Mutations in a nanobody designed against an HPt domain-containing protein from Parazoarcus communis

Target sequence: MQPSGMIEPVLDERLLAELYGILGEDLRGIVQQLLDQLPEQCHALHGAVAGGELLQVKKLAHSIKGGAGNLGAVALSAAAARLEMAAAGGDRAATGGLMEAVDSLAHLTEAALQRFLDERR

Starting nanobody, numbered sequentially along the chain: QVQLVESGGGSVQAGGSLRLSCAASGSISSFHTMGWYRQAPGKQRELVAAIGSSGVAAYADFVKGRFTISRDNAKNTVYLQMNSLKPEDTAVYYCKATKYYSSSRYSRDDYWGQGTQVTVSS

Structure prediction before any mutation:
Amino acid sequence: MQPSGMIEPVLDERLLAELYGILGEDLRGIVQQLLDQLPEQCHALHGAVAGGELLQVKKLAHSIKGGAGNLGAVALSAAAARLEMAAAGGDRAATGGLMEAVDSLAHLTEAALQRFLDERR
Amino acid sequence: QVQLVESGGGSVQAGGSLRLSCAASGSISSFHTMGWYRQAPGKQRELVAAIGSSGVAAYADFVKGRFTISRDNAKNTVYLQMNSLKPEDTAVYYCKATKYYSSSRYSRDDYWGQGTQVTVSS
């Protein structure tokens, strides 16, 4: 995906509403699992970037990209894809800034998903 | 012990501007991510913006370019410049800071301020 200067939304709420229509309360468990995992993934990502461990950066970014994408966390998924690409391409210098974008968007995504769950109690 | 203290809130008319500050003090001299949340009466708390230690920022969709987050690492302080304020921006604004520990797979530690009121009148 190449956003030509456009900023992706943090959360595709239409997708989540469609998923809720299909899965009902089972979606809550899926969202909660991502909320539980994302801080650990970001913690591991900080360590891997600091250590220059590009294969681990790629693996973690790939996982974040997939999990975020499945739940409509479009901005986080796109940022993770860019980090994955930089790591796969050996661009160690780029990984620090791209990792911080992932971490900042992870905070936004967590807050948006938690709000989604809270509004549907 | 960590203390986050917000300041800069107040009352303004719609279209106006405010600049919020949040200074962190105590045993932690640096944080990975700092950010701003807000909570309007009767609503759930929502994240407004977050910023990493190298200055990479992300914003909630509702911000739409009106707010700018920044930080001064030497002062352990995060700022939120709020322009083109609307009545729906009325809320208590909270500072948040996040620290990851590097020795194992520990969870993220989150620290919160006490909040500062922003009121935007039409």

All structures and binding outcomes below were computed predictions, and none was measured experimentally.

1. The starting nanobody, the initial reference, received p.Lys96Leu, p.Thr98His and p.Arg108His in CDR3. Lys96 had grazed target His107, Thr98 had hydrogen-bonded to it, and Arg108 had contacted target Pro39 and His107 while salt-bridging Glu110. The mutations were predicted to destabilize the complex strongly and were discarded. No reliable binding mode emerged, perhaps because mostly neutral histidine replaced arginine poorly opposite an acid.

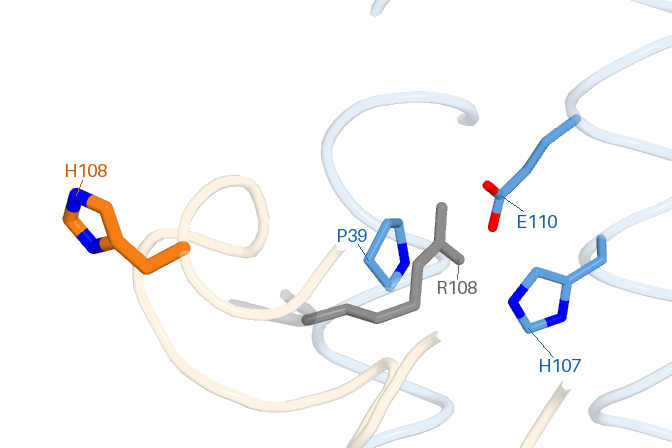
The p.Arg108His mutation on the reference pose near target Pro39, His107 and Glu110, with the old side chain gray, the new orange and target residues blue. Each close-up shows one of several predicted models, with close polar atoms joined by dashes; only those that persist from model to model count as bonds in the text.

2. This trial paired p.Ser53Lys (CDR2) with p.Arg105Thr (CDR3). Ser53 had made backbone and side-chain hydrogen bonds to target Glu100, while Arg105 had brushed target Glu40 and His43. Substantial destabilization was predicted, and the reference stood. The variant could not be placed confidently, leaving the responsible mutation unidentified.

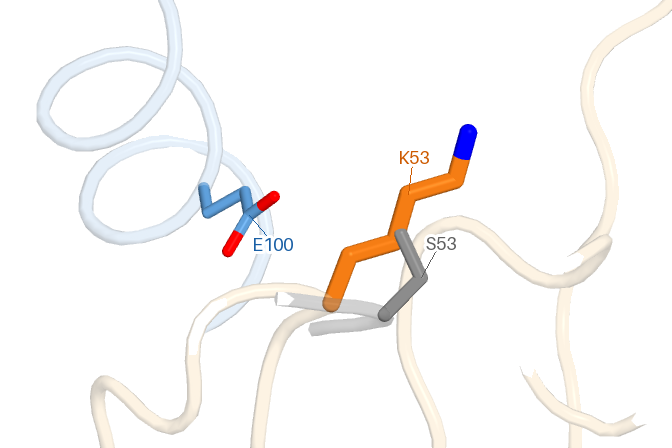
The p.Ser53Lys mutation beside target Glu100.

3. In CDR3, p.Ser103Gly accompanied p.Arg105Thr. Ser103 had lacked a stable target contact, and Arg105 had only skimmed target Glu40 and His43. The pair was predicted to destabilize the complex severely and was dropped. Docking became uncertain, which such marginal contacts did not explain, although glycine may have loosened the loop.

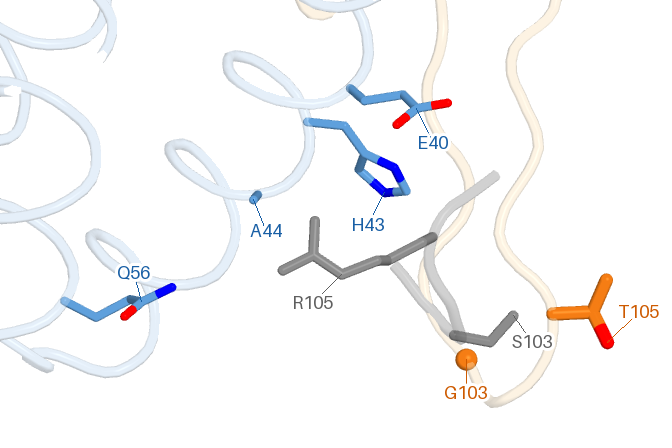
The p.Arg105Thr and p.Ser103Gly mutations on the reference pose near target Glu40 and His43.

4. The mutations were p.Thr33Ser (CDR1) and p.Arg105Tyr (CDR3). Thr33 had hydrogen-bonded to target Asp103 and rested against His107; Arg105 had lain at the edge of target Glu40 and His43. A large predicted destabilization ruled the variant out. Its placement was unresolved. Serine lacked a methyl group that may have supported the His107 contact, but tyrosine could equally have interfered.

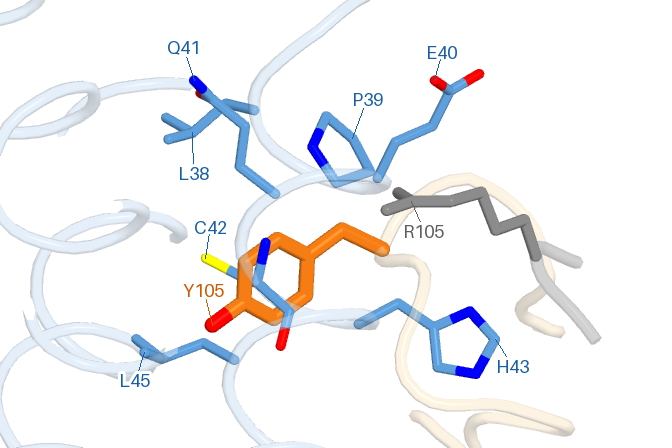
The p.Arg105Tyr mutation on the reference pose near target Pro39, Glu40 and His43.

5. The CDR2 mutations p.Ser54Arg and p.Val56Thr were combined with p.Asp109Ser in CDR3. Ser54 had hydrogen-bonded to target Glu100. Val56 had contacted target Glu100 and Ala101, with a backbone hydrogen bond to Ser104, and Asp109 had had no persistent partner. The set was predicted to stabilize the complex and became the reference. Arg54 kept a backbone hydrogen bond to Glu100 and lay against it and target Gly96, Thr56 reproduced valine's contacts, and Ser109 remained unengaged. Greater positive charge plausibly suited this acidic surface, though no mutation was isolated.

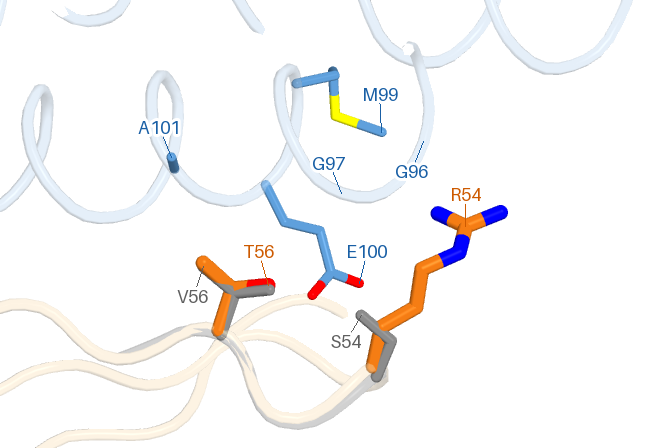
The p.Val56Thr and p.Ser54Arg mutations near target Gly96, Glu100 and Ala101.

6. Next came p.Thr33Asn with p.Arg105Thr. Thr33 had engaged target Asp103 and His107, and in this reference Arg105 had formed a salt bridge with target Glu40. Together they were predicted to stabilize the complex, and both were carried forward. Asn33 stayed against His107 but hydrogen-bonded to target Ser104 instead of Asp103. Thr105 had no stable contact, and binder Ser107 lost its hydrogen bond to target His43. The amide's new pairing may have outweighed these losses, and p.Arg105Thr was evidently tolerable in this setting.

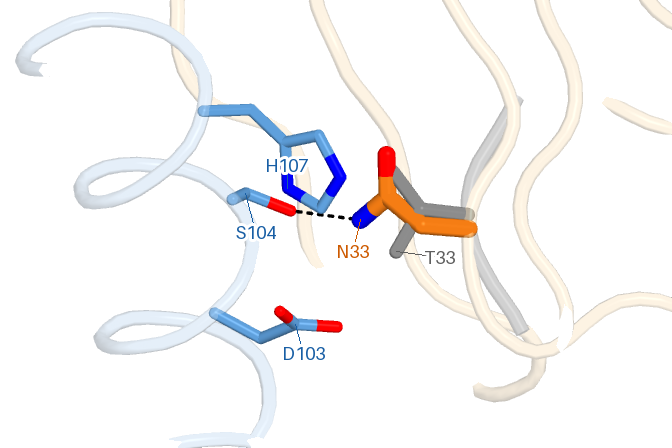
The p.Thr33Asn mutation near target Asp103, Ser104 and His107.

7. Adjacent CDR2 residues received p.Gly52Tyr and p.Ser53His. Gly52 had lightly touched target Glu100 and Ser104, and Ser53 had hydrogen-bonded to Glu100. The complex was predicted to be greatly destabilized, so neither was kept. No dependable pose was obtained, possibly because a ring could not fit where glycine had approached the helix.

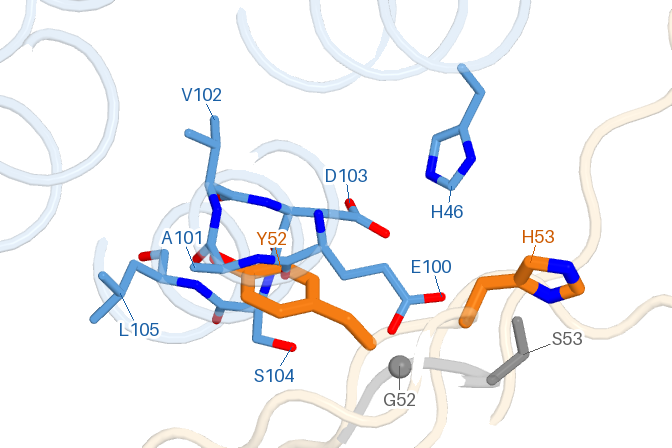
The p.Gly52Tyr and p.Ser53His mutations on the reference pose near target Glu100 and Ser104.

8. Also in CDR2, p.Thr56Asn was joined by p.Ala58Thr. Thr56 had contacted target Glu100, Ala101 and Ser104, while Ala58 had sat against target Ser104 and Leu105. Predicted to destabilize the complex markedly, the pair was rejected. Asn56 contacted target Gly97 and hydrogen-bonded to Glu100, and Thr58 retained only Leu105. Binder Lys96 gained a hydrogen bond to target His107, but framework Glu46 and Asp61 lost packing against target Arg115 and Val10, respectively. These distant changes suggested that the nanobody had shifted, perhaps displaced by the branched Thr58.

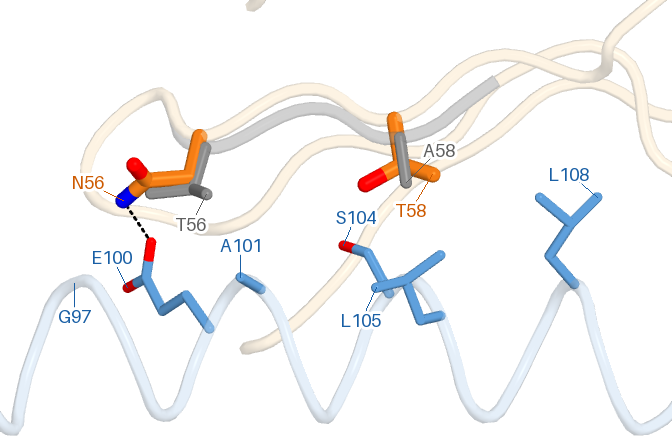
The p.Thr56Asn and p.Ala58Thr mutations near target Gly97, Glu100, Ser104 and Leu105.

9. This trial introduced p.Asn33Leu, p.Ile51Tyr (CDR2) and p.Tyr106Ser (CDR3). Asn33 had engaged target Ser104 and His107, Ile51 had grazed Ser104, and Tyr106 had covered target Pro39 and Glu40. The prediction was pronounced destabilization, and the reference was retained. Leu33 contacted target Asp103, Ser104 and His107 without hydrogen bonding, Tyr51 had no stable contact, and Ser106 skimmed target Glu40 and His43. Binder Gly55 and Thr56 gained backbone hydrogen bonds to target Glu100, and Arg108 bonded to His107. However, binder Ala50 and Thr56 lost Ser104, and Thr98 lost its packing against His107. Leucine probably suited this polar patch poorly.

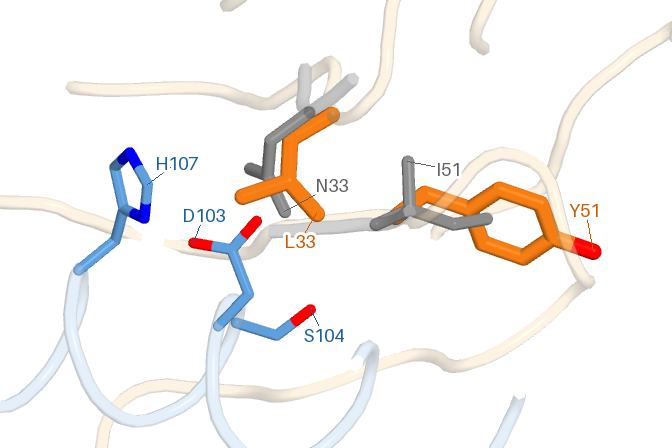
The p.Asn33Leu and p.Ile51Tyr mutations near target Asp103, Ser104 and His107.

10. CDR3 received p.Tyr100Ile and p.Arg108Pro. Tyr100 had nestled against target Cys42, His43, His46 and Asp103, hydrogen-bonding to the last. Arg108 had touched target Pro39 and salt-bridged Glu110. The variant was predicted to destabilize the complex severely and was set aside. It had no well-defined pose, consistent with removal of a ring, a hydroxyl and a complementary charge.

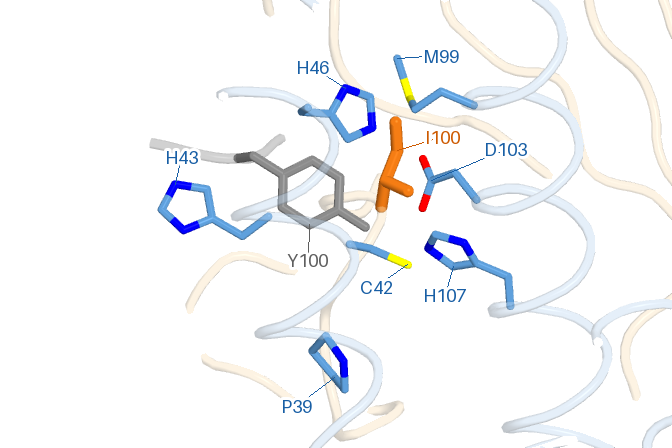
The p.Tyr100Ile mutation on the reference pose near target Cys42, His43, His46 and Asp103.

11. In CDR2, p.Gly52Asn was paired with p.Ala58Tyr. Gly52 had brushed target Glu100 and Ser104, and Ala58 had contacted target Ser104 and Leu105. Strong destabilization was predicted, leaving the reference in place. The binding mode was indeterminate. As in trials 7 and 8, larger residues may have crowded the helix.

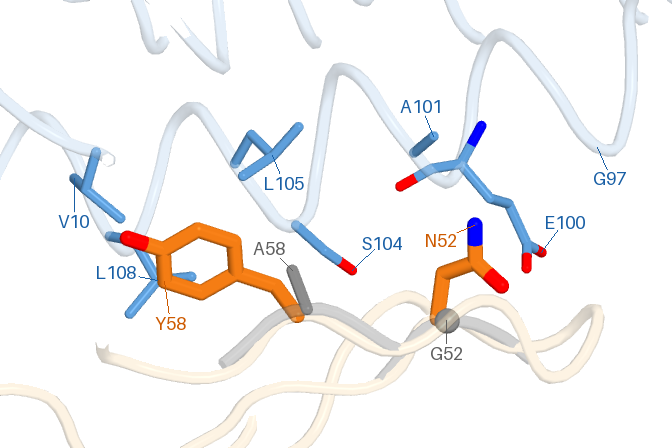
The p.Ala58Tyr and p.Gly52Asn mutations on the reference pose near target Glu100, Ser104 and Leu105.

12. The mutations were p.Ser53Arg and p.Tyr106Thr. Ser53 had hydrogen-bonded to target Glu100, and Tyr106 had lain over target Pro39 and Glu40. Predicted stability was essentially unchanged, and the reference was kept. Arg53 preserved only the backbone bond, neighboring Arg54 gained a salt bridge to Glu100, and Thr106 lacked stable contacts. Gains and losses may have canceled. Size or charge at position 53 alone thus seemed insufficient to explain trials 2 and 7.

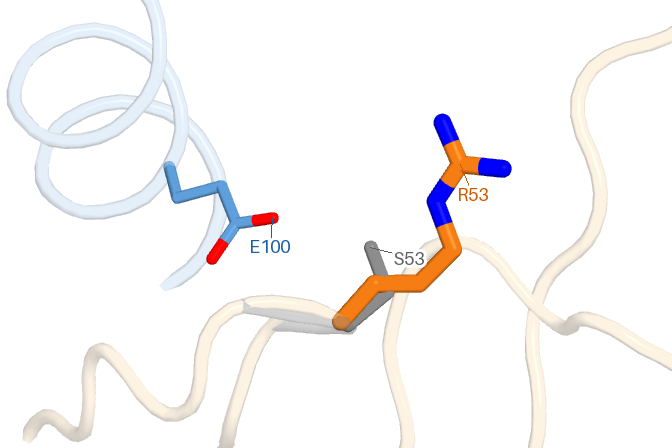
The p.Ser53Arg mutation beside target Glu100.

13. CDR3 received p.Tyr100Phe, p.Ser102His and p.Tyr106Asn. Tyr100 had contacted target Cys42, His43 and His46 and hydrogen-bonded to Asp103. Ser102 had grazed His43, and Tyr106 had contacted target Pro39 and Glu40. The combination was predicted to destabilize the complex greatly and was not adopted. No trustworthy placement resulted, possibly because phenylalanine lacked the hydroxyl for Asp103.

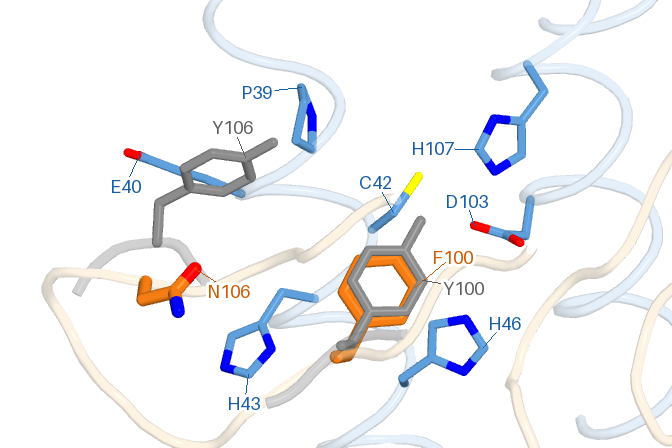
The p.Tyr100Phe and p.Tyr106Asn mutations near target Pro39, Glu40, His43 and Asp103.

14. Here p.Tyr100Phe accompanied p.Ser102Arg. Tyr100 had spanned target Cys42, His43, His46 and Asp103, with Ser102 marginally touching His43. The predicted destabilization was again large, and the pair was discarded. The pose was uncertain even with Tyr106 intact. The missing hydroxyl remained a candidate cause, but both phenylalanine variants had also enlarged residue 102.

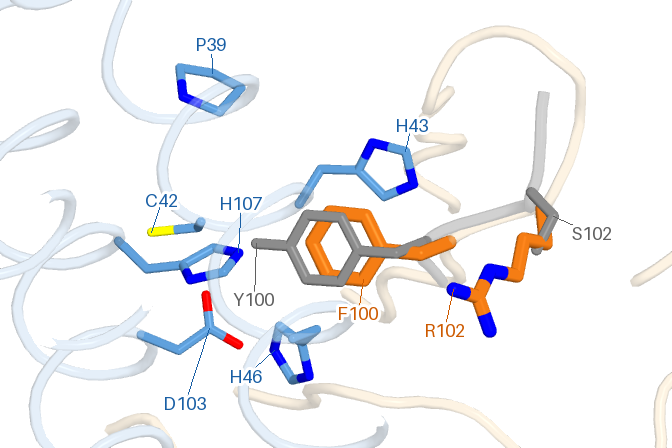
The p.Tyr100Phe and p.Ser102Arg mutations on the reference pose near target His43, His46 and Asp103.

15. This trial combined p.Ala58Leu, p.Tyr100Pro and p.Arg108Pro. Ala58 had contacted target Ser104 and Leu105, Tyr100 the target surface from Cys42 to Asp103 described above, and Arg108 target Pro39 and Glu110. The set was predicted to destabilize the complex severely and was rejected. No convincing arrangement was found. The prolines removed polar contacts and may have distorted CDR3, while leucine risked crowding.

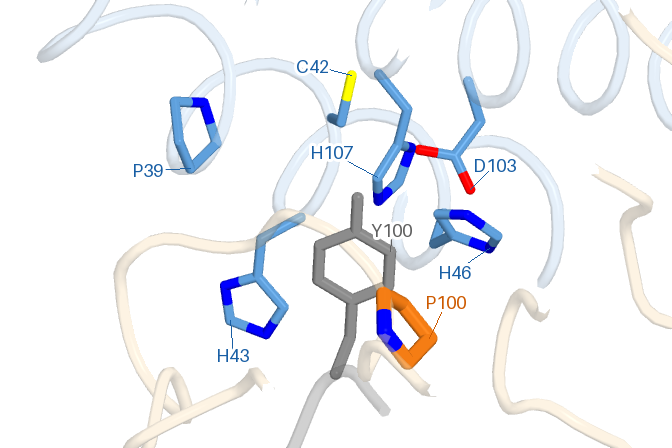
The p.Tyr100Pro mutation on the reference pose near target Cys42, His43, His46 and Asp103.

16. The mutations were p.His32Asn (CDR1), p.Gly55Glu (CDR2) and p.Tyr100Ile. His32 had leaned on target His46, Gly55 had skimmed target Glu100, and Tyr100 had contacted target Cys42, His43, His46 and Asp103. With substantial destabilization predicted, the reference stood. The variant could not be positioned reliably. Both rings beside His46 were gone, and Glu55 may have repelled Glu100.

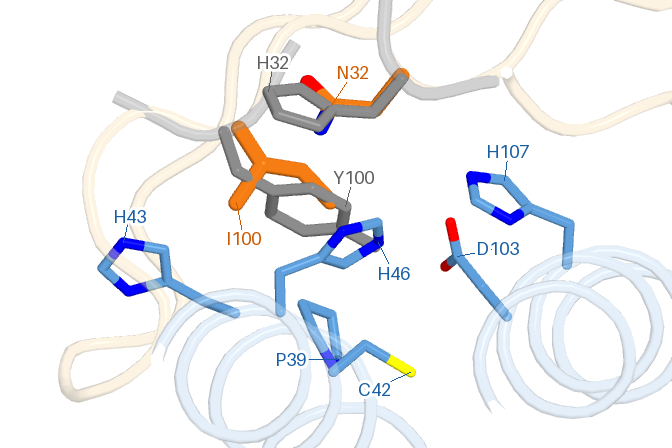
The p.Tyr100Ile and p.His32Asn mutations on the reference pose near target His43, His46 and Asp103.

17. This trial paired p.Ile51Arg (CDR2) with p.Tyr101Ser (CDR3). Ile51 had grazed target Ser104, and Tyr101 had made a backbone hydrogen bond to target His43. The pair was predicted to stabilize the complex and became the reference. Arg51 remained marginal, whereas Ser101 kept the backbone bond and added a side-chain bond to His43. Binder Ser103 and Gly55 gained backbone hydrogen bonds to target His43 and Glu100, respectively, and Ala58 reached target Leu108. Thr56 lost its contacts. The smaller serine may have let CDR3 settle around His43, although a contribution from Arg51 could not be excluded.

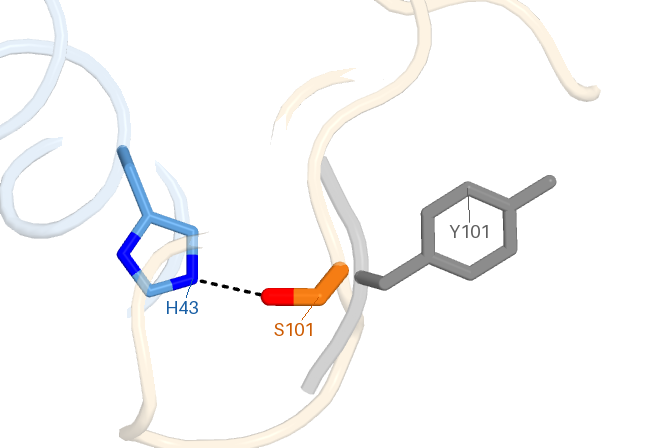
The p.Tyr101Ser mutation beside target His43.

The best design came from trial 17 and carried p.Thr33Asn, p.Ile51Arg, p.Ser54Arg, p.Val56Thr, p.Tyr101Ser, p.Arg105Thr and p.Asp109Ser. Its complex was confidently modelled and predicted to be far more stable than the starting one.

Final sequence: QVQLVESGGGSVQAGGSLRLSCAASGSISSFHNMGWYRQAPGKQRELVAARGSRGTAAYADFVKGRFTISRDNAKNTVYLQMNSLKPEDTAVYYCKATKYSSSSTYSRSDYWGQGTQVTVSS

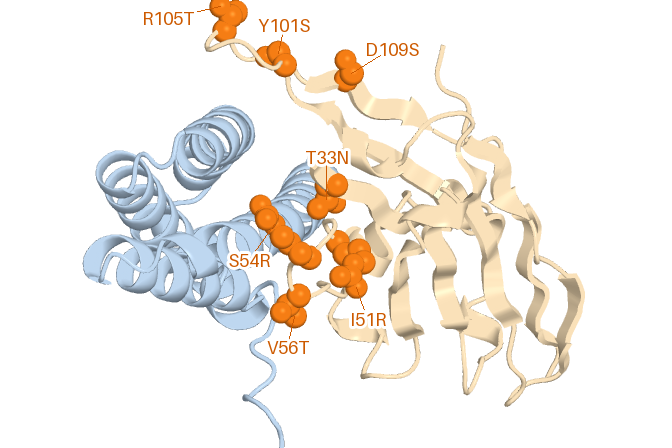
The whole final complex, with the target pale blue, the binder pale orange and side chains differing from the start as orange spheres.

Because mutations were always combined, preferences at single positions remained inferences. Along the target helical surface from Gly96 to Arg115, the predictions favored hydrogen-bond donors and positive charge opposite Glu100 (binder Ser53 and Arg54), an amide facing Ser104 and His107 (Asn33), and small residues close to the helix (Ala50, Gly52 and Ala58). They retained binder Arg108 opposite target Glu110, along with framework contacts from Leu47 to target His107, Leu108 and Ala111, Glu46 to Arg115, and Asp61 to Pro9 and Val10.

At target Cys42, His43 and His46, the predictions favored binder Tyr100, whose hydroxyl could reach target Asp103, with binder His32 against His46 and a small polar Ser101 beside His43. Binder positions 105 and 106 appeared less essential. The predictions disfavored every variant that replaced Tyr100 or Arg108, enlarged Gly52, Ala58 or Ser102, put leucine or serine at position 33, or introduced an acid beside target Glu100.